Near the end of a helix on this target sat an aspartate, a negative charge beside a patch of leucines, with the protein's tail looping away just beyond it. Much of the binder's heavy chain gathered around that acid, while the light chain lay across other helices and an early loop. The question throughout was which side chains suited such a mixed surface. The target was a DNA-binding protein from Microbacteriaceae, and the binder was an antibody Fv, its heavy chain written HC and its light chain LC. Structures and binding effects alike came from computation, and nothing was tested at the bench.

Target sequence: MTADLRPRSQPLDYAVKDAAEAVGISPAKLEEIIRRGDVIVRWIDGKRILTVKELLAWLDALPVDKP
Starting binder: VH: QVQLQESGPGLVAPSQSLSITCTVSGFSLTKKKVNWVRQPPGKGLEWLGMIDQNGGTKYNSALKSRLSISKDNSKSQVFLKMNSLHTDDTARYYCARNEYGVMGYWGQGTTVTVSS VL: DIVLTQSPASLSASVGETVTITCRASGNISKYLAWYQQKQGKSPQLLVYYSYLLEDGVPSRFSGSGSGTQYSLKINSLQPDDFGSYYCQHFFRFPLTFGGGTKLEIK

This is the structural model for those sequences.
């Protein structure tokens, strides 16, 4: 809480809703992706987060052509 | 350990085709994407296109009609072909490993001169 | 296509100074921006990705910032090894594009 020194403009991680916005999909779609296990989530106590690095790694695995 | 190395013809006549091979090591083309980028003498970097893990491709909008990117996963090689060369295509051509659109590993590049 | 406009096109500075290079995007790129350094005669090297994340091994005197359409690369306490050209590049959507470059010359 008080030990979080990250600037608000430069987050290292996102809550699910903010992660969905950052990658350009609905929160409902990202929840589905999380349920499938396609992207790594982590926990700060009881709150889920997705790190920027893990989001980028997930995006990197997506196909460039429409499946 | 990760390495990319370009091999090209050096000198090519106008109206002919350019073929460049990127040989990679330290990673698999079934797991990583590769970009092609060029740089004319004294000028900036220009993205040409990329090939993804599954063979999907994307190209520079202005050059798309003249470009073809392909690969051979078993030989660890990525190929760039450019048709209908102009002298403006004179440049240093690089291949670079693409991770989420960012290029952390580059070859040393190969110079191609288009001249009559 | 998204156009990246870098400024200044060239810059002279002394060792020990702090410099800032800017990159403006023609549309929102949502922090999907990388910075590269290219020394004379060498291949480009990645410095920063996702606007502000430093590539491993890059000195902490380099920092990136920005969001939306406005991005900056800052180099604190300039060293002789820092001269060369700097390029921004977005990865928001295809095609990928580079800025025009900034040449940094050390006095």
């Amino acid at each position: 809480m008080t030990a979080d020194l990250r600037p608000r403009s430069q987050p290292l991680d996102y809550a699910v809703k903010d992660a969905a916005e950052a990658v350009g999909i609905s929160p409902a779609k990202l929840e589905e992706i999380i349920r499938r296990g396609d992207v790594i989530v982590r926990w700060i106590d009881g709150k889920r987060i997705l790190t920027v690095k893990e989001l980028l790694a997930w995006l990197d695995a997506l196909p460039v052509d429409k499946p | 350990q990760v390495q990319l190395q370009e091999s090209g013809p050096g000198l090519v006549a106008p109206s002919q085709s350019l073929s460049i091979t990127c040989t990679v090591s330290g990673f698999s083309l079934t797991k990583k994407k590769v970009n092609w980028v060029r740089q004319p003498p004294g000028k900036g970097l220009e993205w040409l296109g990329m090939i993804d893990q599954n063979g999907g491709t994307k190209y520079n909008s202005a050059l798309k009609s003249r470009l073809s990117i392909s690969k051979d996963n078993s030989k660890s090689q990525v190929f760039l072909k450019m048709n209908s060369l102009h002298t403006d295509d004179t440049a240093r051509y690089y291949c670079a490993r693409n991770e989420y659109g960012v290029m952390g590993y580059w070859g040393q590049g190969t110079t191609v001169t288009v001249s009559s | 296509d998204i156009v990246l406009t870098q400024s200044p096109a060239s810059l002279s500075a002394s060792v020990g100074e702090t410099v800032t290079i800017t990159c403006r995007a023609s549309g929102n790129i949502s922090k999907y921006l990388a910075w590269y350094q290219q020394k004379q005669g060498k291949s480009p090297q990645l410095l920063v990705y996702y606007s502000y994340l430093l590539e491993d091994g890059v000195p902490s005197r380099f920092s990136g910032s920005g969001s939306g359409t406005q991005y900056s690369l800052k180099i604190n306490s300039l060293q002789p090894d820092d001269f060369g050209s700097y390029y921004c590049q977005h990865f928001f959507r295809f095609p990928l594009t580079f800025g025009g470059g900034t040449k940094l010359e050390i006095k």

Residues were numbered sequentially along each chain. HC or LC marked a binder residue, and a residue without either label belonged to the target. The aspartate was Asp60. In the starting model HC Lys33 formed a salt bridge with it, and HC Tyr100 lay against it and Leu56. The tail, around Val64, met HC Met50, HC Asp52 and HC Lys58, along with LC Phe94. On the other side, LC Tyr52 covered Gln10 and Pro11 in the early loop, and LC Tyr50 reached Tyr14 and Val52.

Trial 1 paired HC lysine 58 to leucine, in CDR-H2, with LC tyrosine 52 to leucine, in CDR-L2. The lysine had rested on target Val64. The tyrosine had covered Gln10 and Pro11, and its side chain had hydrogen-bonded to the backbone of Pro11. The double variant was a far poorer predicted binder than the starting design, which remained the incumbent. The model did not settle on a trustworthy placement, so no new contacts could be read. One plausible reason was that leucine at LC 52 could not replace the tyrosine's hydrogen bond, but the two swaps were not separated.

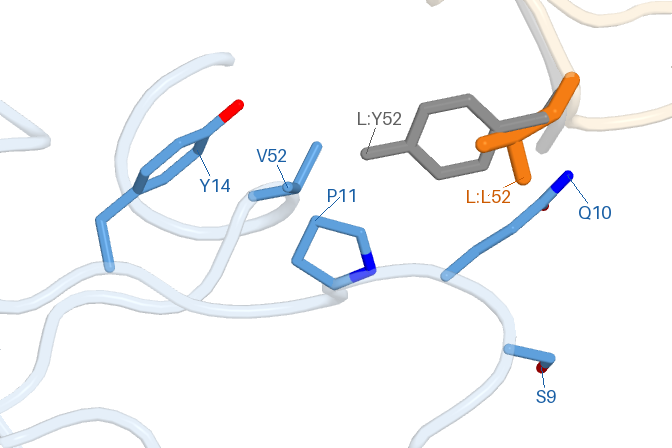
LC tyrosine 52 to leucine, with the old side chain in gray, the new one in orange, and target residues Ser9, Gln10, Pro11, Tyr14 and Val52 in blue. Only one of the repeated predictions is pictured each time, with dashes for its possible hydrogen bonds; the text goes by what most predictions agree on, which may be fewer bonds.

Trial 2 combined HC threonine 30 to asparagine, in CDR-H1, with HC glycine 101 to leucine, in CDR-H3. Neither old residue had a steady contact with the target. The pair made a far better predicted binder, and both swaps were carried forward in a new incumbent. HC Leu101 now lay against Leu59 and Asp60, while HC Asn30 still touched nothing steadily. Nearby, HC Asn98 gained a hydrogen bond to Asp60. HC Lys33 gave up its salt bridge there but kept a hydrogen bond to the Asp60 backbone, added one to the Leu62 backbone, and met Val64. The likely reason was that leucine offered a greasy side chain to Leu59 where glycine had none, though asparagine 30 was never tested alone.

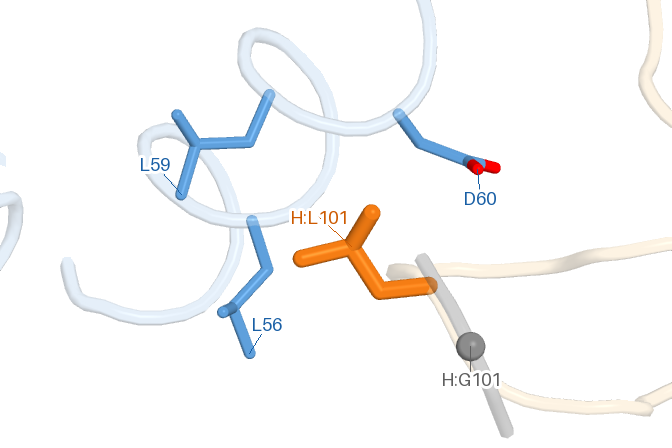
HC glycine 101 to leucine, with target residues Leu56, Leu59 and Asp60.

Trial 3 changed HC threonine 57 to proline, in CDR-H2, and HC leucine 101 to phenylalanine. The threonine had only brushed Val64 and Asp65; the leucine had rested on Leu59 and Asp60. The result was a far poorer predicted binder, and the incumbent stood. HC Phe101 actually touched more, adding Leu56 and a hydrogen bond from its own backbone to Asp60, while HC Pro57 lost its slight contact. Elsewhere, LC Tyr32 and LC Tyr50 lost their hydrogen bonds to the target. Perhaps the bulkier ring at HC 101 disturbed the wider fit, but the proline could equally have been to blame.

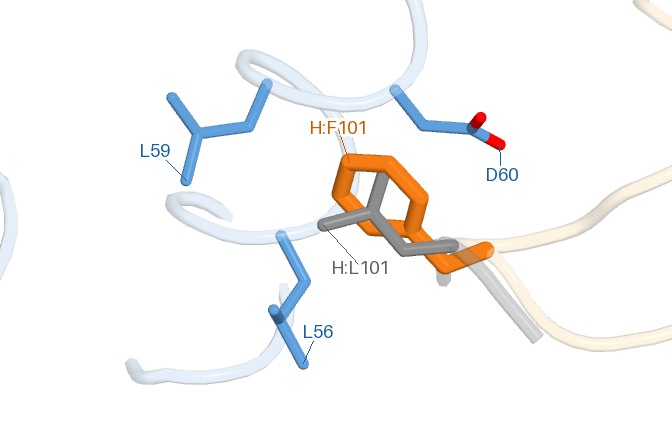
HC leucine 101 to phenylalanine, with target residues Leu56, Leu59 and Asp60.

Trial 4 joined HC glutamate 99 to aspartate, in CDR-H3, with LC tyrosine 52 to leucine. The glutamate had made only marginal contact with Asp60, and the tyrosine held Gln10 and Pro11 as before. This was a poorer predicted binder than the incumbent, which was kept. HC Asp99 remained at the margin of Asp60. LC Leu52 still lay on Gln10 but lost Pro11 altogether, both the packing and the hydrogen bond. That loss offered a likely reason, although the shorter acid at HC 99 had changed too.

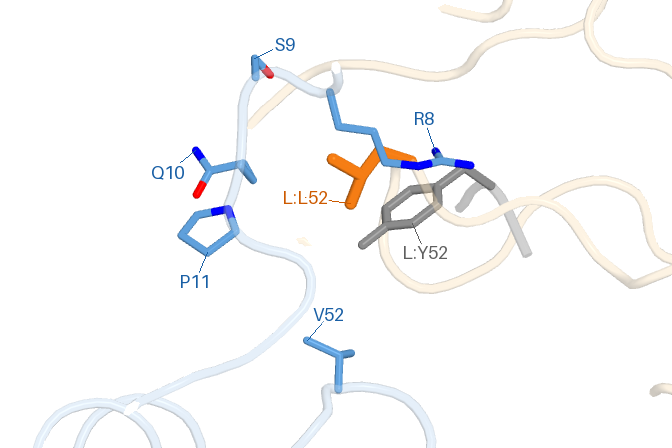
LC tyrosine 52 to leucine, with target residues Arg8, Ser9, Gln10, Pro11 and Val52.

Trial 5 tested HC glutamate 99 to glutamine alongside LC tyrosine 32 to valine, in CDR-L1. The glutamate had a slight contact with Asp60, and the tyrosine's side chain hydrogen-bonded to the backbone of Ala22. The variant was level with the incumbent as a predicted binder, so neither swap was adopted. HC Gln99 still only grazed Asp60, LC Val32 had no steady contact, and HC Leu101 picked up Leu56. The loss of the tyrosine's hydrogen bond may have been offset by removing a negative charge near Asp60, but the pairing could not show this.

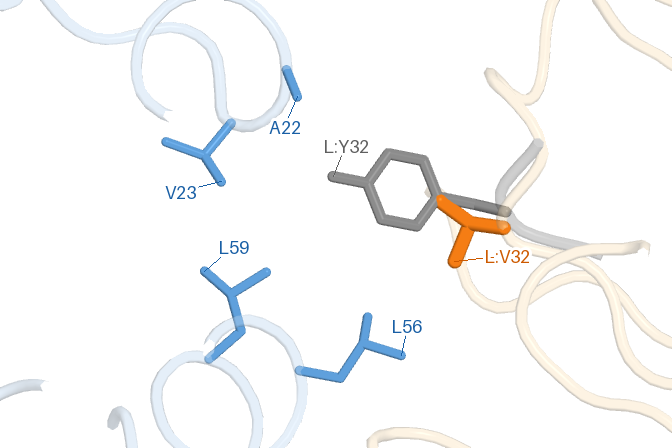
LC tyrosine 32 to valine, with target residues Ala22, Val23, Leu56 and Leu59.

Trial 6 replaced HC lysine 33, in CDR-H1, and HC leucine 101 with serine. The lysine had hydrogen-bonded to the backbones of Asp60 and Leu62 and rested on Val64; the leucine had covered Leu59 and Asp60. A far poorer predicted binder resulted, and the incumbent was retained. No reliable arrangement emerged from the model, so the new contacts were unknown. Two short polar side chains probably could not supply both the lysine's reach and the leucine's greasy surface.

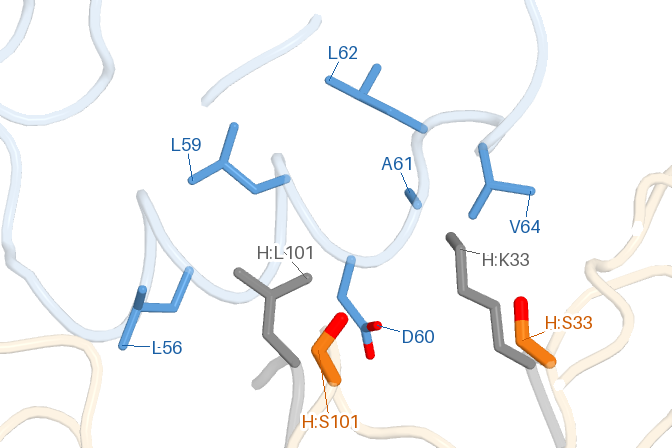
HC lysine 33 to serine and HC leucine 101 to serine, laid onto the earlier design's pose, with target residues Leu56, Leu59, Asp60, Ala61, Leu62 and Val64.

Trial 7 took HC leucine 101 to isoleucine and LC leucine 53 to tryptophan, in CDR-L2. The first leucine lay on Leu59 and Asp60, the second on Val52. Together the swaps gave a poorer predicted binder, and the incumbent went on unchanged. HC Ile101 kept the same two partners, and LC Trp53 even spread onto Leu12 and Lys53 as well as Val52. The contacts therefore did not explain the drop; a less comfortable fit of either new shape was possible, but unproven.

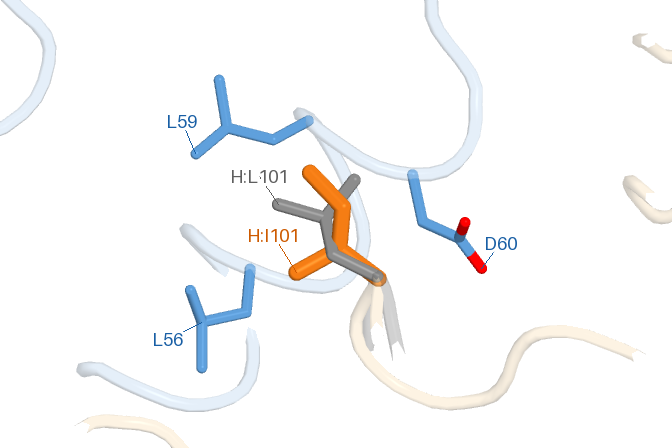
HC leucine 101 to isoleucine, with target residues Leu56, Leu59 and Asp60.

Trial 8 brought HC lysine 33 to histidine together with LC tyrosine 52 to aspartate. The lysine held the backbones of Asp60 and Leu62 and touched Val64, and the tyrosine held Gln10 and Pro11. As a predicted binder the variant was far poorer, and the incumbent survived. HC His33 kept both hydrogen bonds but not the contact with Val64, which HC Met50 now met. LC Asp52 had only a trace of contact with Gln10. A small charged side chain was probably a poor stand-in for an aromatic ring over Pro11, though histidine 33 may have contributed.

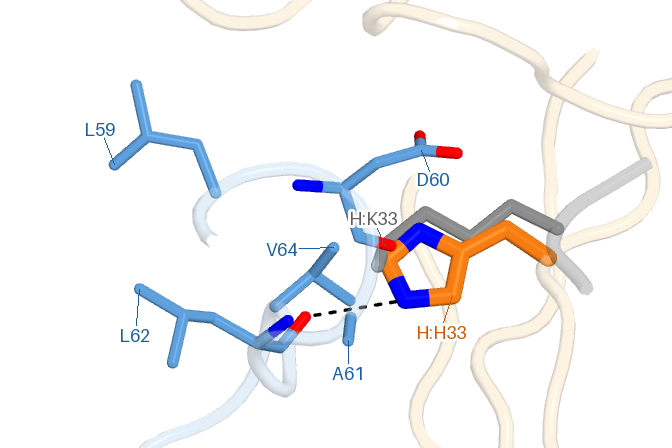
HC lysine 33 to histidine, with target residues Leu59, Asp60, Ala61, Leu62 and Val64.

Trial 9 set LC tyrosine 52 to valine beside LC phenylalanine 94 to isoleucine, in CDR-L3. The tyrosine served Gln10 and Pro11, while the phenylalanine lay on Val64. The incumbent kept its place, since the new design was a poorer predicted binder. LC Val52 had only a faint contact with Leu12, and LC Ile94 had no steady one. Both replacements were smaller and lacked a ring, which probably left the surfaces beneath them uncovered.

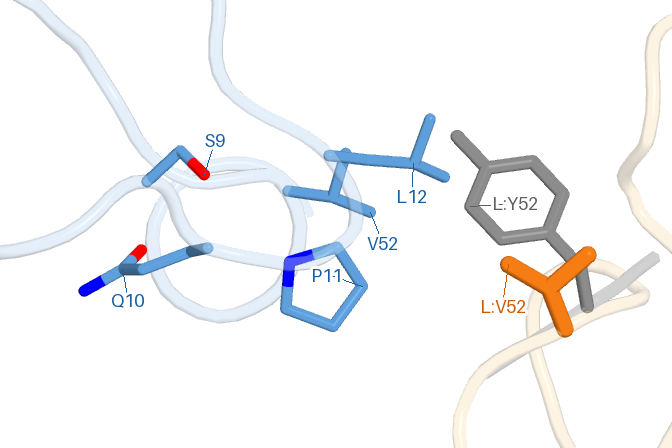
LC tyrosine 52 to valine, with target residues Ser9, Gln10, Pro11, Leu12 and Val52.

Trial 10 coupled HC asparagine 54 to aspartate, in CDR-H2, with LC tyrosine 52 to arginine. The asparagine had merely skimmed Pro63; the tyrosine's partners were again Gln10 and Pro11. The outcome was a poorer predicted binder, and the incumbent was not replaced. HC Asp54 still skimmed Pro63. LC Arg52 moved to Leu12, leaving Gln10 and Pro11, and LC Gly64 lost its backbone's hydrogen bond to Gln10. Arginine was long enough to reach the target, but its charge probably suited this greasy spot less well than an aromatic ring.

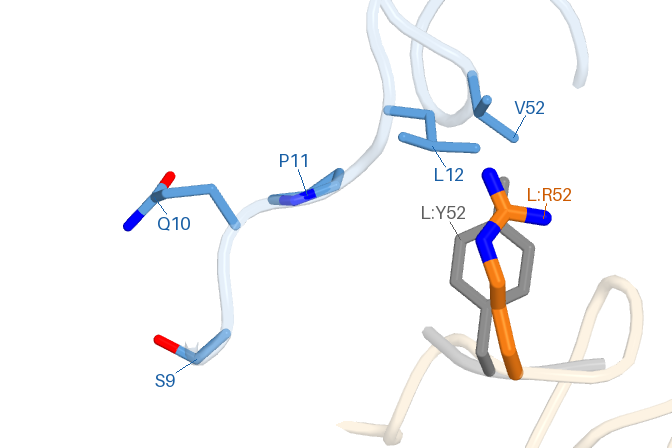
LC tyrosine 52 to arginine, with target residues Ser9, Gln10, Pro11, Leu12 and Val52.

Trial 11 made HC asparagine 98 to histidine, in CDR-H3, and LC tyrosine 50 to phenylalanine, in CDR-L2. The asparagine hydrogen-bonded to Asp60 and lay against it. The tyrosine hydrogen-bonded to Tyr14 and rested on Val52 and Leu56. The pair was a poorer predicted binder, so the incumbent held. HC His98 reproduced the asparagine's contacts, and LC Phe50 kept Val52 and Leu56 but lost Tyr14. Phenylalanine has no hydroxyl, so that missing hydrogen bond was a likely reason, with histidine's share unresolved.

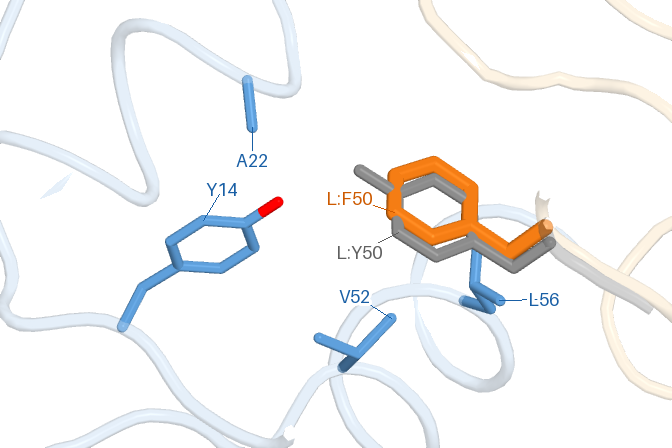
LC tyrosine 50 to phenylalanine, with target residues Tyr14, Ala22, Val52 and Leu56.

Trial 12 changed HC lysine 58 to arginine and LC serine 30 to lysine, in CDR-L1. In the incumbent the older lysine lay on Val64 and formed a salt bridge with Asp65, while the serine had no steady contact. This was a better predicted binder, and both swaps entered the new incumbent. HC Arg58 kept Val64 and the salt bridge and added a hydrogen bond to the Val64 backbone. LC Lys30 hydrogen-bonded to the backbone of Glu21. The added hydrogen bonds were a reasonable explanation, but how the gain divided between the chains was unknown.

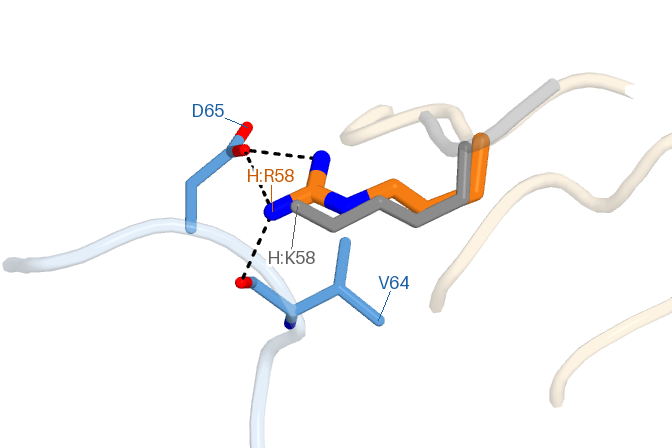
HC lysine 58 to arginine, with target residues Val64 and Asp65.

Trial 13 tried HC asparagine 98 to arginine with LC tyrosine 52 to methionine. The asparagine still hydrogen-bonded to Asp60 and lay on it, and the tyrosine still held Gln10 and Pro11. The variant was a far poorer predicted binder, and the incumbent was left in place. HC Arg98 formed a salt bridge with Asp60, yet LC Met52 only lightly met Pro11 and Leu12. The new charge pair evidently did not make up for the rest, and the lost tyrosine contacts were a likely part of it.

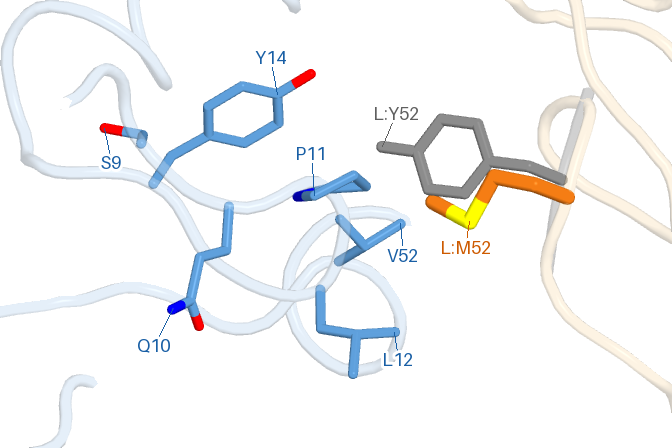
LC tyrosine 52 to methionine, with target residues Ser9, Gln10, Pro11, Leu12, Tyr14 and Val52.

Trial 14 put HC glutamate 99 to histidine together with LC phenylalanine 94 to tyrosine. The glutamate had its marginal contact with Asp60, and the phenylalanine lay on Val64. The two swaps gave a better predicted binder and were both carried into a new incumbent. HC His99 still hardly met Asp60, LC Tyr94 still covered Val64, and LC Gly64 regained its backbone's hydrogen bond to Gln10. Removing a negative charge close to Asp60 may have helped, but the tyrosine's part could not be ruled out.

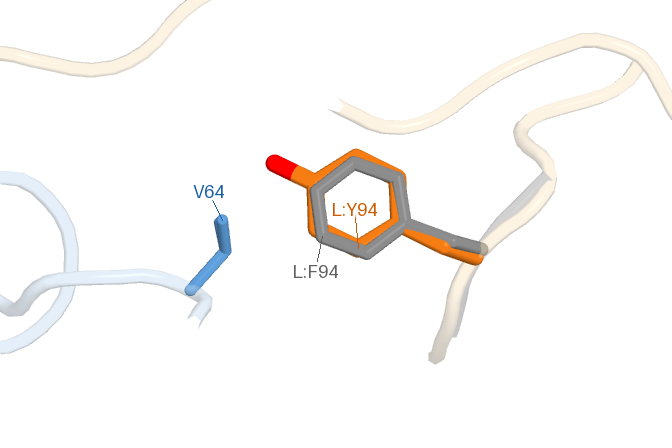
LC phenylalanine 94 to tyrosine, with target residue Val64.

Trial 15 returned to HC asparagine 98 to histidine, now with LC tyrosine 52 to alanine. The asparagine was bonded to Asp60 and rested on it; the tyrosine covered Gln10 and Pro11 and bonded to the backbone of Pro11. The incumbent was kept, because the variant was a far poorer predicted binder. HC His98 again matched the asparagine's contacts, while LC Ala52 retained Gln10 and lost Pro11. HC Tyr100 and HC Leu101 also lost their backbones' hydrogen bonds to Asp60. Alanine was probably too small to fill the tyrosine's place, though histidine may have added to the harm.

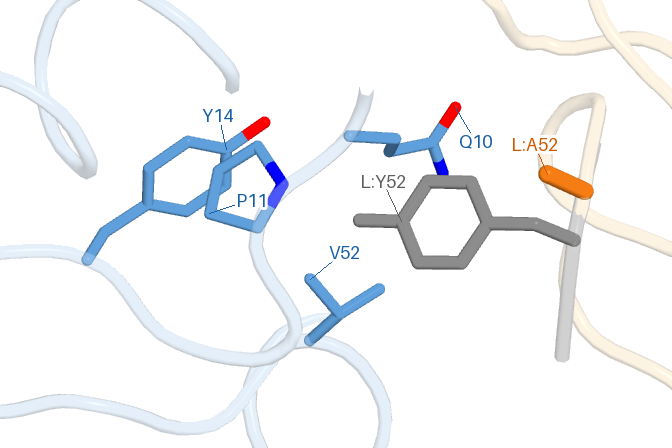
LC tyrosine 52 to alanine, with target residues Gln10, Pro11, Tyr14 and Val52.

Trial 16 cut HC arginine 58 to alanine and changed HC leucine 101 to serine. The arginine touched Val64, bonded to its backbone and paired with Asp65. The leucine covered Leu59 and Asp60, and its backbone bonded to Asp60. The result was a poorer predicted binder, and the incumbent remained. HC Ala58 had no steady contact. HC Ser101 gained side-chain hydrogen bonds to the backbones of Leu56 and Asp60, but no longer covered Leu59. Losing the arginine's charge and the leucine's greasy surface together was a plausible reason.

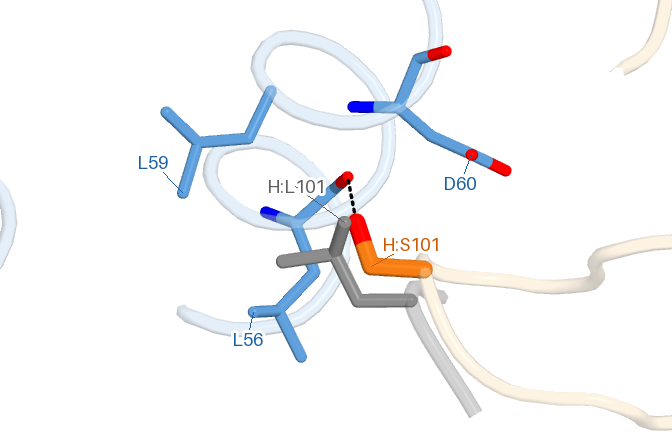
HC leucine 101 to serine, with target residues Leu56, Leu59 and Asp60.

The best design overall was therefore the one from trial 14, a far better predicted binder than the start. It carried HC Asn30, Arg58, His99 and Leu101, and LC Lys30 and Tyr94.

Final binder: VH: QVQLQESGPGLVAPSQSLSITCTVSGFSLNKKKVNWVRQPPGKGLEWLGMIDQNGGTRYNSALKSRLSISKDNSKSQVFLKMNSLHTDDTARYYCARNHYLVMGYWGQGTTVTVSS VL: DIVLTQSPASLSASVGETVTITCRASGNIKKYLAWYQQKQGKSPQLLVYYSYLLEDGVPSRFSGSGSGTQYSLKINSLQPDDFGSYYCQHFFRYPLTFGGGTKLEIK

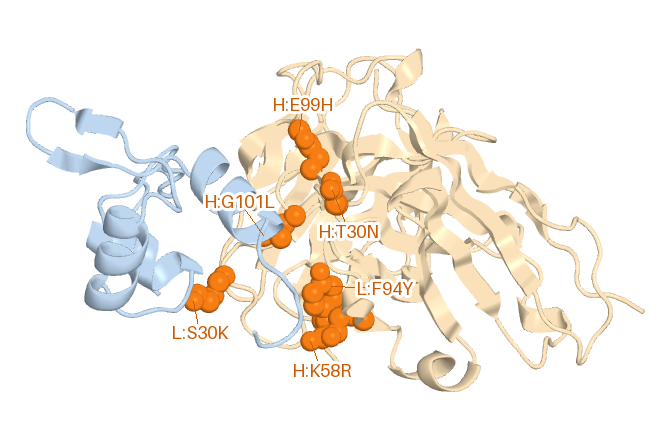
The whole final complex, with the target in pale blue, the binder in pale orange, and the side chains that differ from the start as orange spheres.

What, then, did the predictions favor against this target? Around Asp60 and Leu59, they favored a medium-sized greasy side chain at HC 101. Leucine came in with the largest gain, while phenylalanine, isoleucine and serine all sat in poorer designs, each alongside another swap. Lysine at HC 33 was worth keeping, since both serine and histidine there accompanied large losses. Asparagine at HC 98 also looked best left alone, although histidine preserved its contacts and arginine made a salt bridge.

At HC 99, close to Asp60, the order was suggestive: aspartate accompanied a loss, glutamine no real change and histidine a gain. That hinted that negative charge was best avoided there. By the tail, HC 58 favored a long, positively charged side chain able to meet both Val64 and Asp65; arginine served, while leucine and alanine appeared in poorer designs.

On the light chain, LC 52 called for tyrosine. Leucine, aspartate, valine, arginine, methionine and alanine all came with losses, and none kept its full hold on Gln10 and Pro11. Tyrosine at LC 50 offered a hydrogen bond to Tyr14 that phenylalanine could not. An aromatic ring at LC 94 suited Val64 better than isoleucine seemed to, and lysine at LC 30 could reach the Glu21 backbone. LC 32 looked more tolerant, since valine there came with no clear change.

Because every trial changed two residues at once, these lessons were strongest where a position failed repeatedly with different partners, as LC 52 did, and weaker elsewhere. The contact lists also had limits: HC Phe101 and LC Trp53 both touched more of the target in designs predicted to bind less well. The predictions favored side chains matched to their surroundings over side chains that simply reached further.